# Side-chain mutations in a minibinder against a Streptomyces YciI family protein

An arginine on a helix of the target, a YciI family protein from Streptomyces, is the most distinctive residue of the site studied here. It brings a positive charge to a surface otherwise built from a tyrosine, a proline, several alanines and assorted polar residues. The binder is a helical miniprotein of 91 residues.

Target sequence: MSYYVLDYSYVDDYLERRDAYRQAHLDLIRESHRRGDLVMAGAMTEAPPRGLIVWRSDGPGPAEEFVRKDPYVANGLVDKWSIRPWHVVDL

Starting binder sequence: SFERELRDFLRAVASGSSGDVSADLRRLRAMRQQKDSGFPREFRRLQRRVARAEASGRGYAEAEREFERFFERQRRIQRYIRRIRLLLENR

Modelled complex:
């Protein structure tokens, strides 16, 4: 089990456009969380708007599947995205 | 169909046989807004079909394939929109 960060760069008008897609996006988040893969998700809405979705999983596969299913990505609200391993400090 | 209308619009912009750039940008914005506003109803319809198939134990694979085709259409439509926008911005 490792941590991964899915990082979204949103388009400038993402806040105006997301209302149409937000329920589907949140449903996907909740399902990924129920499966035990998604740890937390949030948006930074001030310019430049970004999304961070944190994963704890066996490889990046769950985050990759999320991107494939995400209406924000499919409908052009996300300009670019990346998935990166994240070395979390033990506290 | 909405997808064919966008394809025809792309062809007109690419060949230079469409309206002026301002008019074409307004048309593109209106079509994108139409796509955005139509998403929630169709998504909920498909979500309910999957739920019914799960509850009945029949037709789950068919319902899931329809959901996949819906997202494939969304991605195709978004690619047309992006292509038109890029052509217009380079004029």
């Amino acid at each position: 089990m490792s941590y991964y960060v899915l990082d979204y760069s949103y388009v400038d008008d993402y806040l105006e456009r997301r209302d149409a897609y937000r329920q589907a996006h949140l449903d996907l988040i909740r399902e990924s969380h129920r499966r035990g893969d998604l740890v937390m998700a949030g948006a930074m809405t001030e310019a430049p708007p970004r999304g961070l979705i944190v994963w704890r999983s066996d490889g990046p596969g769950p985050a990759e599947e999320f991107v494939r299913k995400d209406p924000y990505v499919a409908n052009g609200l996300v300009d670019k995205w990346s998935i990166r391993p994240w070395h979390v400090v033990d506290l | 169909s909405f997808e064919r209308e966008l394809r025809d619009f792309l062809r007109a912009v690419a060949s230079g046989s469409s309206g002026d750039v301002s008019a074409d940008l307004r048309r593109l914005r209106a079509m994108r807004q139409q796509k955005d506003s139509g998403f929630p109803r169709e998504f909920r319809r498909l979500q309910r079909r999957v739920a019914r198939a799960e509850a009945s134990g029949r037709g789950y694979a068919e319902a899931e394939r329809e959901f996949e085709r819906f997202f494939e259409r969304q991605r195709r439509i978004q690619r047309y929109i992006r292509r038109i926008r890029l052509l217009l911005e380079n004029r």

All structures and binding effects described here come from computation, not experiment.

That arginine is target R17. In the starting model, helix 2 of the binder meets it through D36, which forms a salt bridge with it and also hydrogen bonds to and packs against target Y21. Binder R32 lies against R17, despite their like charges, and pairs with target D13. Along the same helix, K35 hydrogen bonds to target Y21 and N75, and Q47 to target D27, while F39, P40 and F43 together cover target A20, Y21, A24 and P71. Binder helix 3 contributes F71, R75 and Q78, which contact the target between R68 and G76.

Each mutant is made from the current lead, the best design up to that point, and compared with it. All mutations are in the binder.

## 1. R32Y and D36Q

Combining R32Y with D36Q is predicted to be strongly deleterious. In the starting design, these helix 2 residues form salt bridges with target D13 and R17, respectively. Tyrosine and glutamine are uncharged, so neither can preserve its ion pair. The mutant has no reliable placement on the target, which leaves its new contacts unknown and the share of each mutation unresolved.

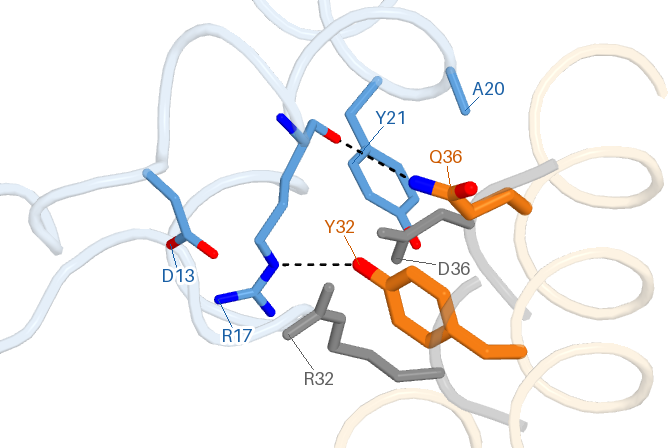
D36Q and R32Y near target D13, R17, A20 and Y21, with old side chains in gray, new ones in orange and target residues in blue. Each close-up shows one of several predicted models, with close polar atoms joined by dashes; some don't hold up in repeat predictions, and the text doesn't count them.

## 2. D36W and R75V

The mutant carrying D36W and R75V is computed to be highly unfavorable. Tryptophan puts a large neutral ring where a small carboxylate meets target R17 and Y21. On helix 3, R75 normally hydrogen bonds to the backbone of target R68 and rests against A74, and a valine side chain cannot make that hydrogen bond. Either change could explain why no dependable binding mode emerges.

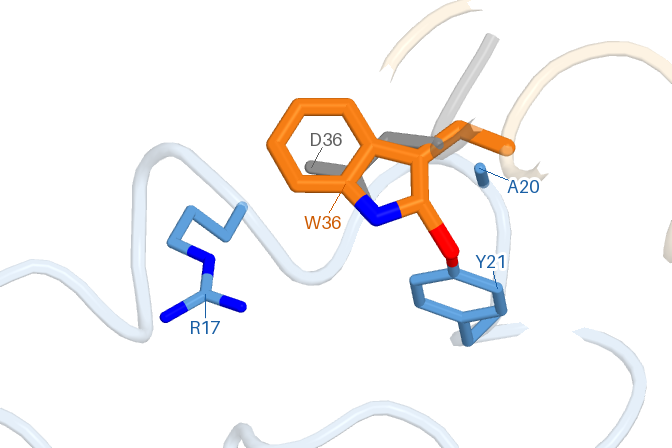
D36W beside target R17, A20 and Y21.

## 3. D36H and R75A

D36H together with R75A is predicted to be severely deleterious. Histidine is smaller than tryptophan and can form hydrogen bonds, but it offers target R17 no negative charge. Alanine removes the long side chain that reaches the backbone of target R68. The arrangement of the complex is again uncertain, and because both positions change, the importance of binder R75 itself remains open.

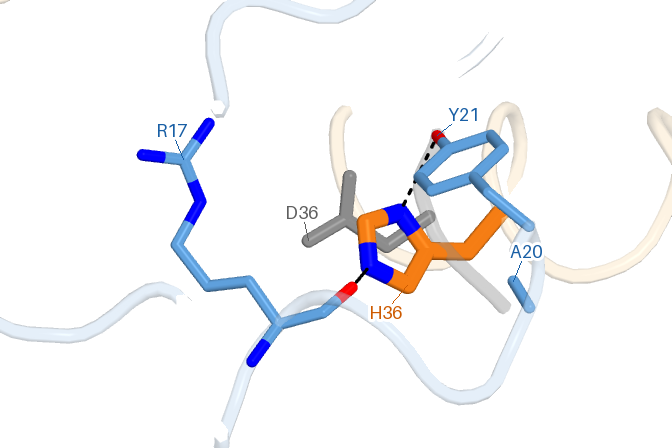
D36H with target R17, A20 and Y21.

## 4. R32Y

On its own, R32Y is computed to be strongly unfavorable. The tyrosine still packs against target R17, and binder F71 gains contact with target A74, but the salt bridge to D13 disappears. The mutation also removes a positive charge from beside R17, so the result suggests that pairing with D13 is worth more than relief from that repulsion. The starting design remains the current lead.

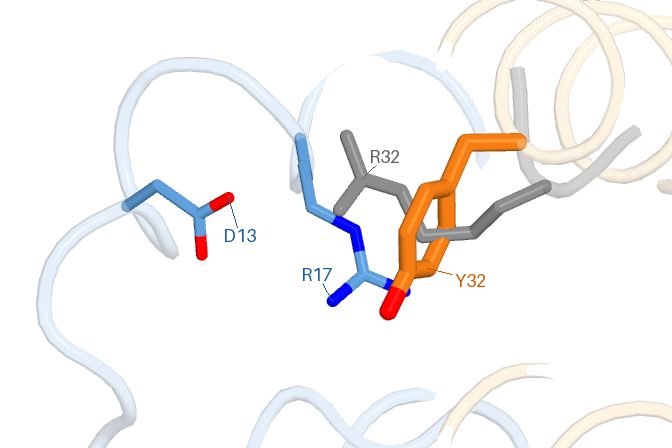
R32Y next to target D13 and R17.

## 5. Q47K and R82N

The pair Q47K and R82N is predicted to be beneficial. Q47, on helix 2, hydrogen bonds to target D27, whereas the lysine makes only marginal contact with it. Position 82, on helix 3, has no persistent contact with the target as either arginine or asparagine. Elsewhere, binder K35 loses its hydrogen bond to target Y21.

The contacts do not explain the gain. A lysine near the acidic D27 may offer some longer-range attraction, but neither mutation is tested alone. Both are carried forward, and this mutant becomes the current lead.

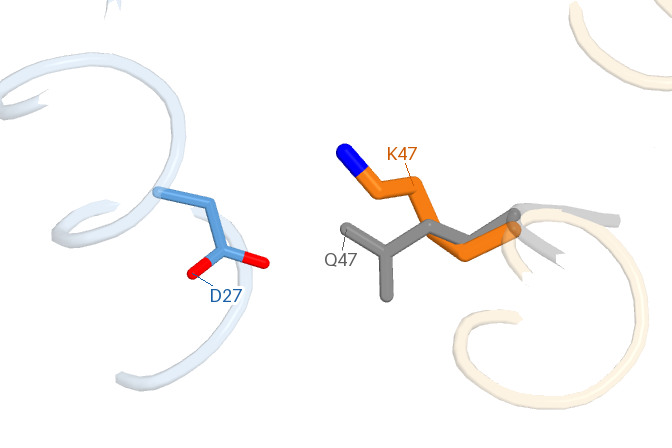
Q47K and target D27.

## 6. F71M and R85K

Introducing F71M and R85K, both on helix 3, is computed to be unfavorable. Methionine packs against target P71 as the phenylalanine does, and position 85 makes no lasting target contact before or after. The contact partners therefore give no clear cause. Aromatic rings often stack well on proline, and a flexible methionine may be a poorer substitute.

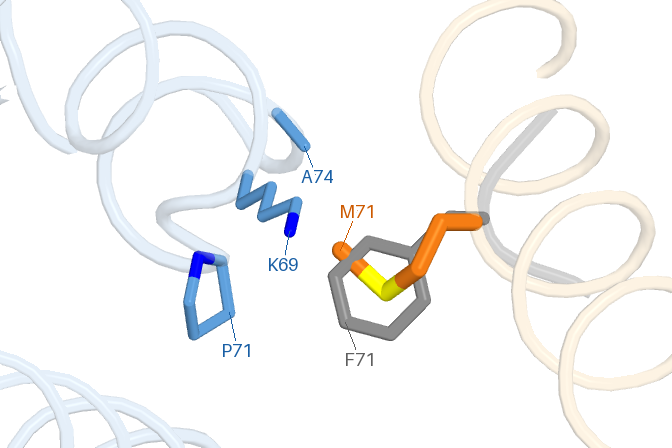
F71M among target K69, P71 and A74.

## 7. K35F and E89K

K35F with E89K is predicted to be deleterious. In the current lead, K35 hydrogen bonds to target N75. Phenylalanine cannot do so, and it only grazes Y21 and N75. Position 89, near the end of helix 3, has no stable target contact with either charge.

Binder Q74 now hydrogen bonds to and packs against target N75, and binder F71 reaches target A74, without rescuing the mutant. The lost lysine contact is a plausible cause, although the charge reversal at 89 could also contribute.

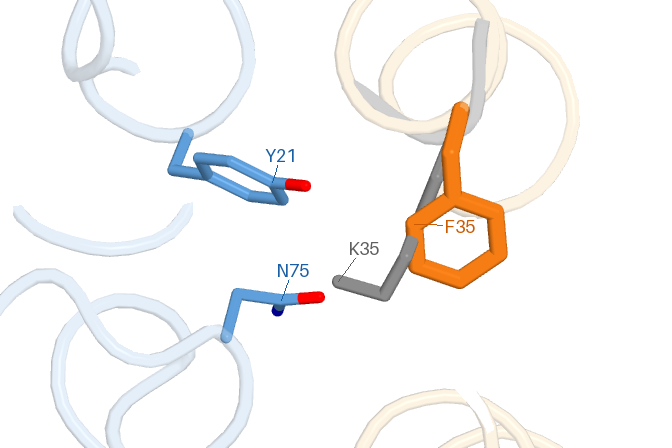
K35F near target Y21 and N75.

## 8. R32F and F39M

The combination of R32F and F39M is computed to be highly unfavorable. Like tyrosine, phenylalanine at 32 cannot form the salt bridge with target D13. F39M replaces the ring that lies across target Y21, A24 and P71 with a narrower, more flexible chain. The mutant cannot be placed with confidence. Since losing R32 is already costly in mutant 4, this result says little about methionine at 39.

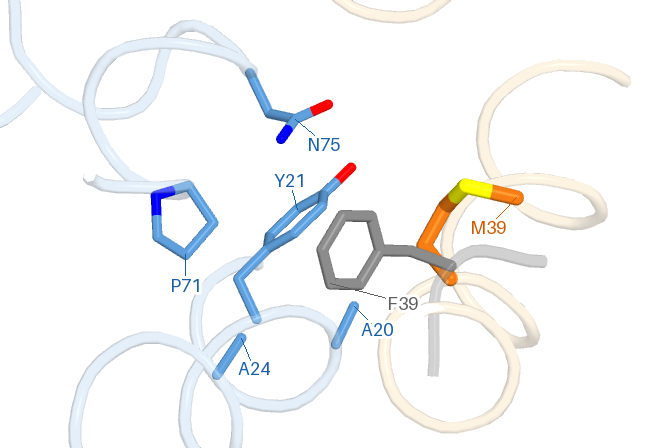
F39M with target A20, Y21, A24, P71 and N75, shown with the mutant laid onto the earlier design's pose.

## 9. R85K

R85K alone is predicted to be neutral. The exchange preserves the positive charge, and neither side chain consistently touches the target. The current lead keeps its arginine. By inference, the loss in mutant 6 comes mainly from F71M, which supports a preference for the aromatic ring against target P71.

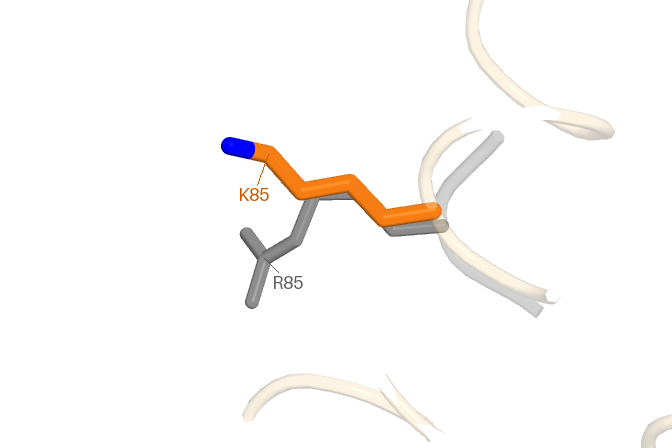
R85K, with no target residue close enough to be drawn.

## 10. Q78S

Shortening a helix 3 side chain with Q78S is computed to be unfavorable. The glutamine packs against target N75 and G76. Serine keeps the N75 contact and adds a hydrogen bond to the backbone of target A74, but no longer reaches G76. Binder K35 also regains its bond to target Y21, while binder F39 and F71 pick up target N75 and A74, respectively.

Added contacts thus need not improve predicted binding. The longer glutamine probably covers this junction of helix and loop more effectively.

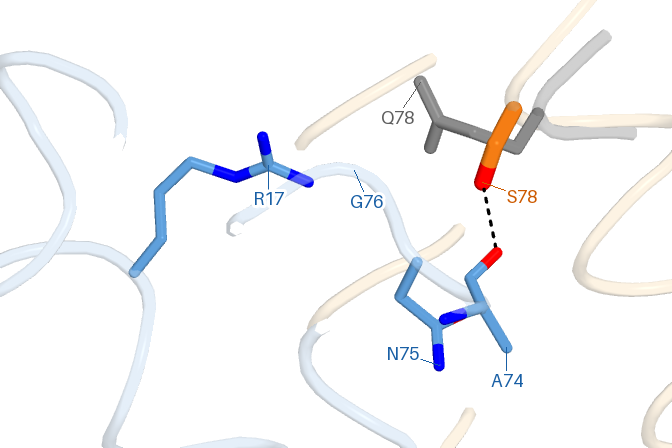
Q78S with target R17, A74, N75 and G76.

## 11. K35M and D36E

Together, K35M and D36E are predicted to be strongly deleterious. Methionine packs against target N75 in place of the lysine's hydrogen bond, and binder Q74 bonds to N75 instead. Glutamate keeps the salt bridge with target R17 and packs against A20 and Y21, but loses the hydrogen bond to Y21. Binder R32 also loses its salt bridge with target D13.

The extra methylene of glutamate may disturb the geometry of this polar cluster even though the charge is conserved. Its effect cannot be separated from that of K35M.

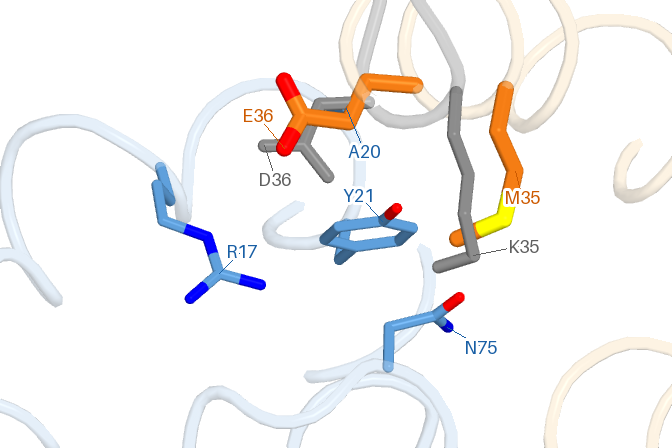
D36E and K35M near target R17, A20, Y21 and N75.

## 12. F39I and Q78E

The mutant with F39I and Q78E is computed to be severely unfavorable. Isoleucine is hydrophobic but lacks the broad face that F39 presents to target Y21, A24 and P71. Glutamate keeps roughly the shape of Q78 while placing a charge by target N75 and G76, where it may be costly to shed water. No trustworthy model of the complex results, so both explanations are tentative.

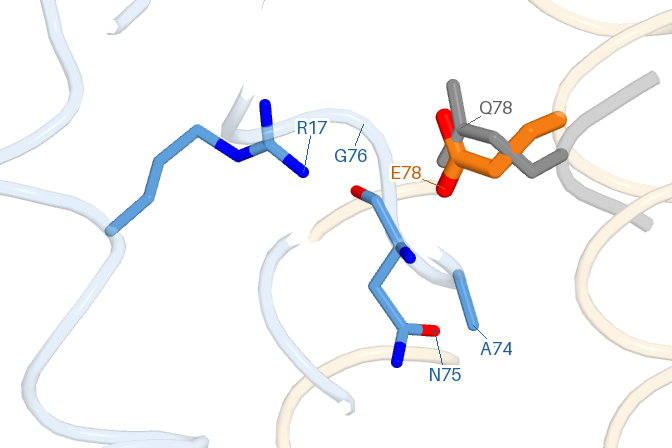
Q78E beside target R17, A74, N75 and G76.

## 13. D36N

The single mutation D36N is predicted to be strongly deleterious. Asparagine is close to aspartate in size, and it keeps both the hydrogen bond and the packing with target Y21. The salt bridge to target R17 is lost, however, and binder R32 loses its pairing with D13 and its packing on R17. New contacts do not compensate: binder K35 bonds to target Y21, binder E64 forms a salt bridge with target K69, and binder F71 packs against K69.

This mutant points most directly to a need for negative charge at 36. The carboxylate may also allow binder R32 and target R17 to sit close together. Mutant 11 suggests that charge alone does not secure the whole cluster.

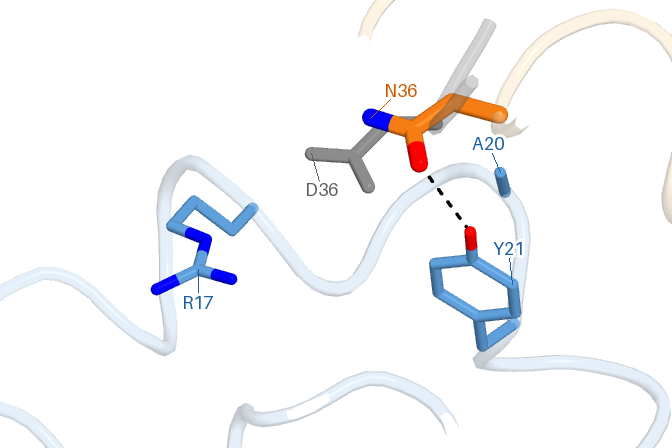
D36N next to target R17, A20 and Y21.

## 14. K35N and K47Q

Pairing K35N with the reversion K47Q is computed to be highly unfavorable. Asparagine preserves the hydrogen bond to target N75, and glutamine restores the original bond to target D27. Binder Q74 also bonds to N75 and binder F71 touches target A74, while binder F39 loses its packing on target A24.

The hydrogen bonds do not account for so large a drop. The weakened F39 packing or the removal of positive charge may matter. Lysine at 35 could therefore supply more than a bond to N75, although the reversion prevents a firm assignment.

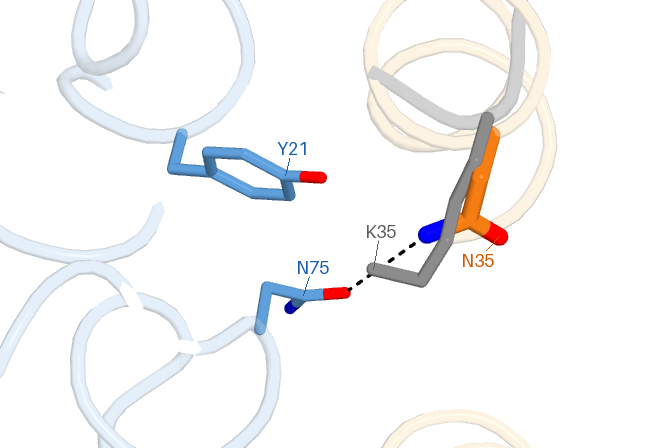
K35N with target Y21 and N75.

## 15. R44A

Truncation by R44A is predicted to be neutral. In the current lead, this helix 2 arginine packs against target Q23, and alanine makes no sustained contact with the target. The interaction appears dispensable, as is common for long, flexible side chains at the rim of an interface. With no gain from the change, R44 is retained.

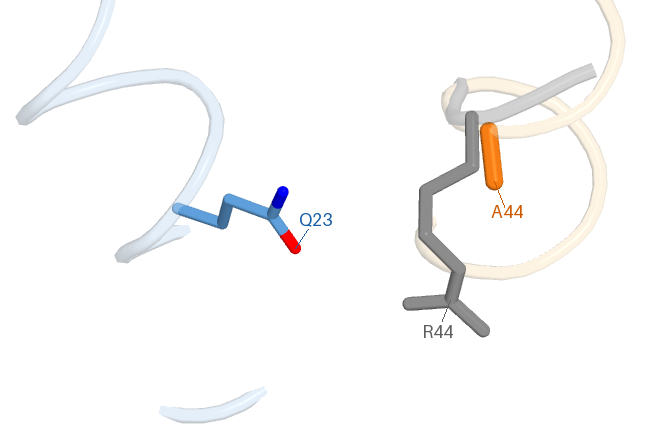
R44A and target Q23.

## 16. F43M and Q78K

F43M combined with Q78K is computed to be strongly unfavorable. Methionine removes the ring that covers target A24, and lysine puts a positive charge where the neutral glutamine meets target N75 and G76. The mutant has no well-defined position on the target. Poorer packing and a misplaced charge are both possible causes, and this pair does not distinguish them.

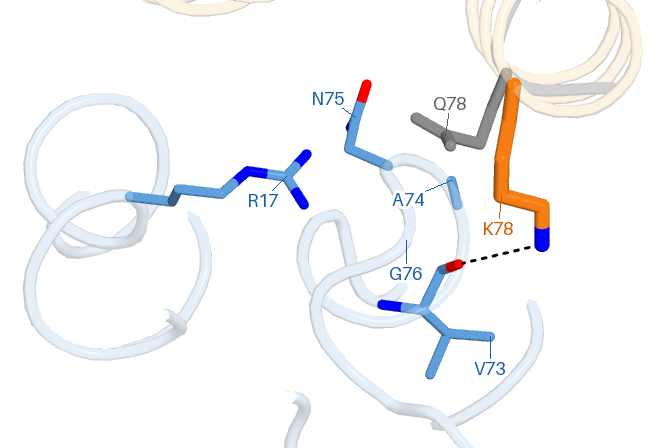
Q78K among target R17, V73, A74, N75 and G76.

## 17. F43Y

Adding a hydroxyl with F43Y is predicted to be beneficial. The tyrosine keeps the phenylalanine's packing on target A24, extends it to Q23 and hydrogen bonds to D27. It thereby engages the carboxylate that Q47 bonds to in the starting design. The gain probably comes from adding a well-placed donor while preserving the aromatic contact. This mutant becomes the current lead.

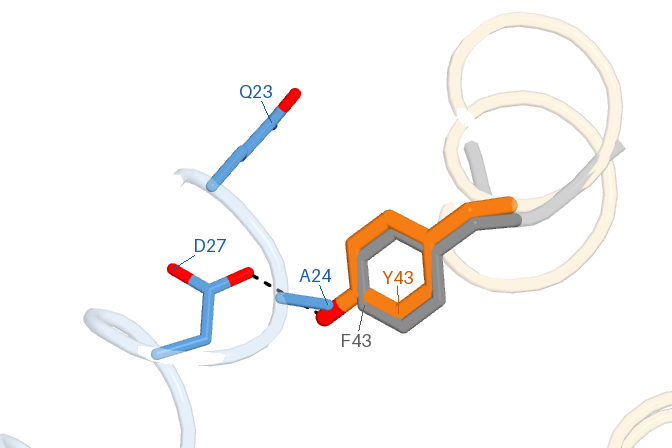
F43Y with target Q23, A24 and D27.

## The final design and the preferences of the target

The best design overall carries F43Y, Q47K and R82N. It is predicted to bind better than the starting design, and its interface is modelled with confidence.

Final binder sequence: SFERELRDFLRAVASGSSGDVSADLRRLRAMRQQKDSGFPREYRRLKRRVARAEASGRGYAEAEREFERFFERQRRIQRYINRIRLLLENR

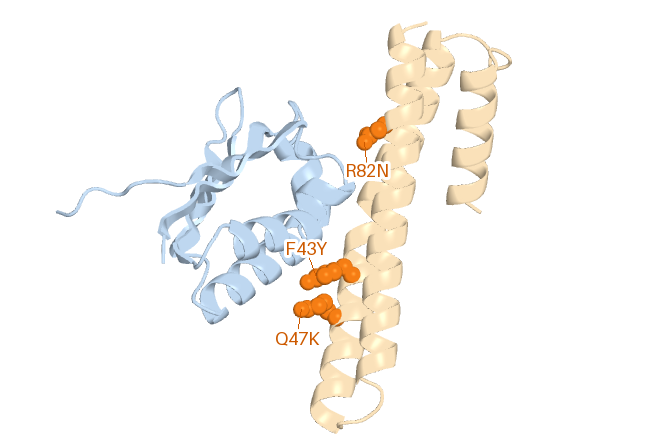
The whole final complex, with the target in pale blue, the binder in pale orange and the side chains that differ from the start as orange spheres.

The predictions favor a closely matched polar cluster on binder helix 2, with aspartate at 36 against target R17 and Y21 and arginine at 32 against target D13. They also favor tyrosine at 43, which covers target Q23 and A24 and bonds to D27. On helix 3, they prefer phenylalanine to methionine at 71, against target P71, and glutamine to serine at 78, along target A74 to G76.

Binder K35 at target N75, F39 on target Y21 and A24, and R75 at the backbone of target R68 are best kept, although each is changed only alongside another mutation. Binder P40, on target A20, is untested. K47 and N82 are favored as a pair for reasons the contacts leave unclear, while positions 44 and 85 tolerate the substitutions tried.

The changes the predictions most clearly discourage are removing the charge at 32 or 36 and shortening 78 to serine. They also caution against trading the interface's aromatic rings for aliphatic chains, and against assuming that a new hydrogen bond makes up for lost packing or a lost ion pair.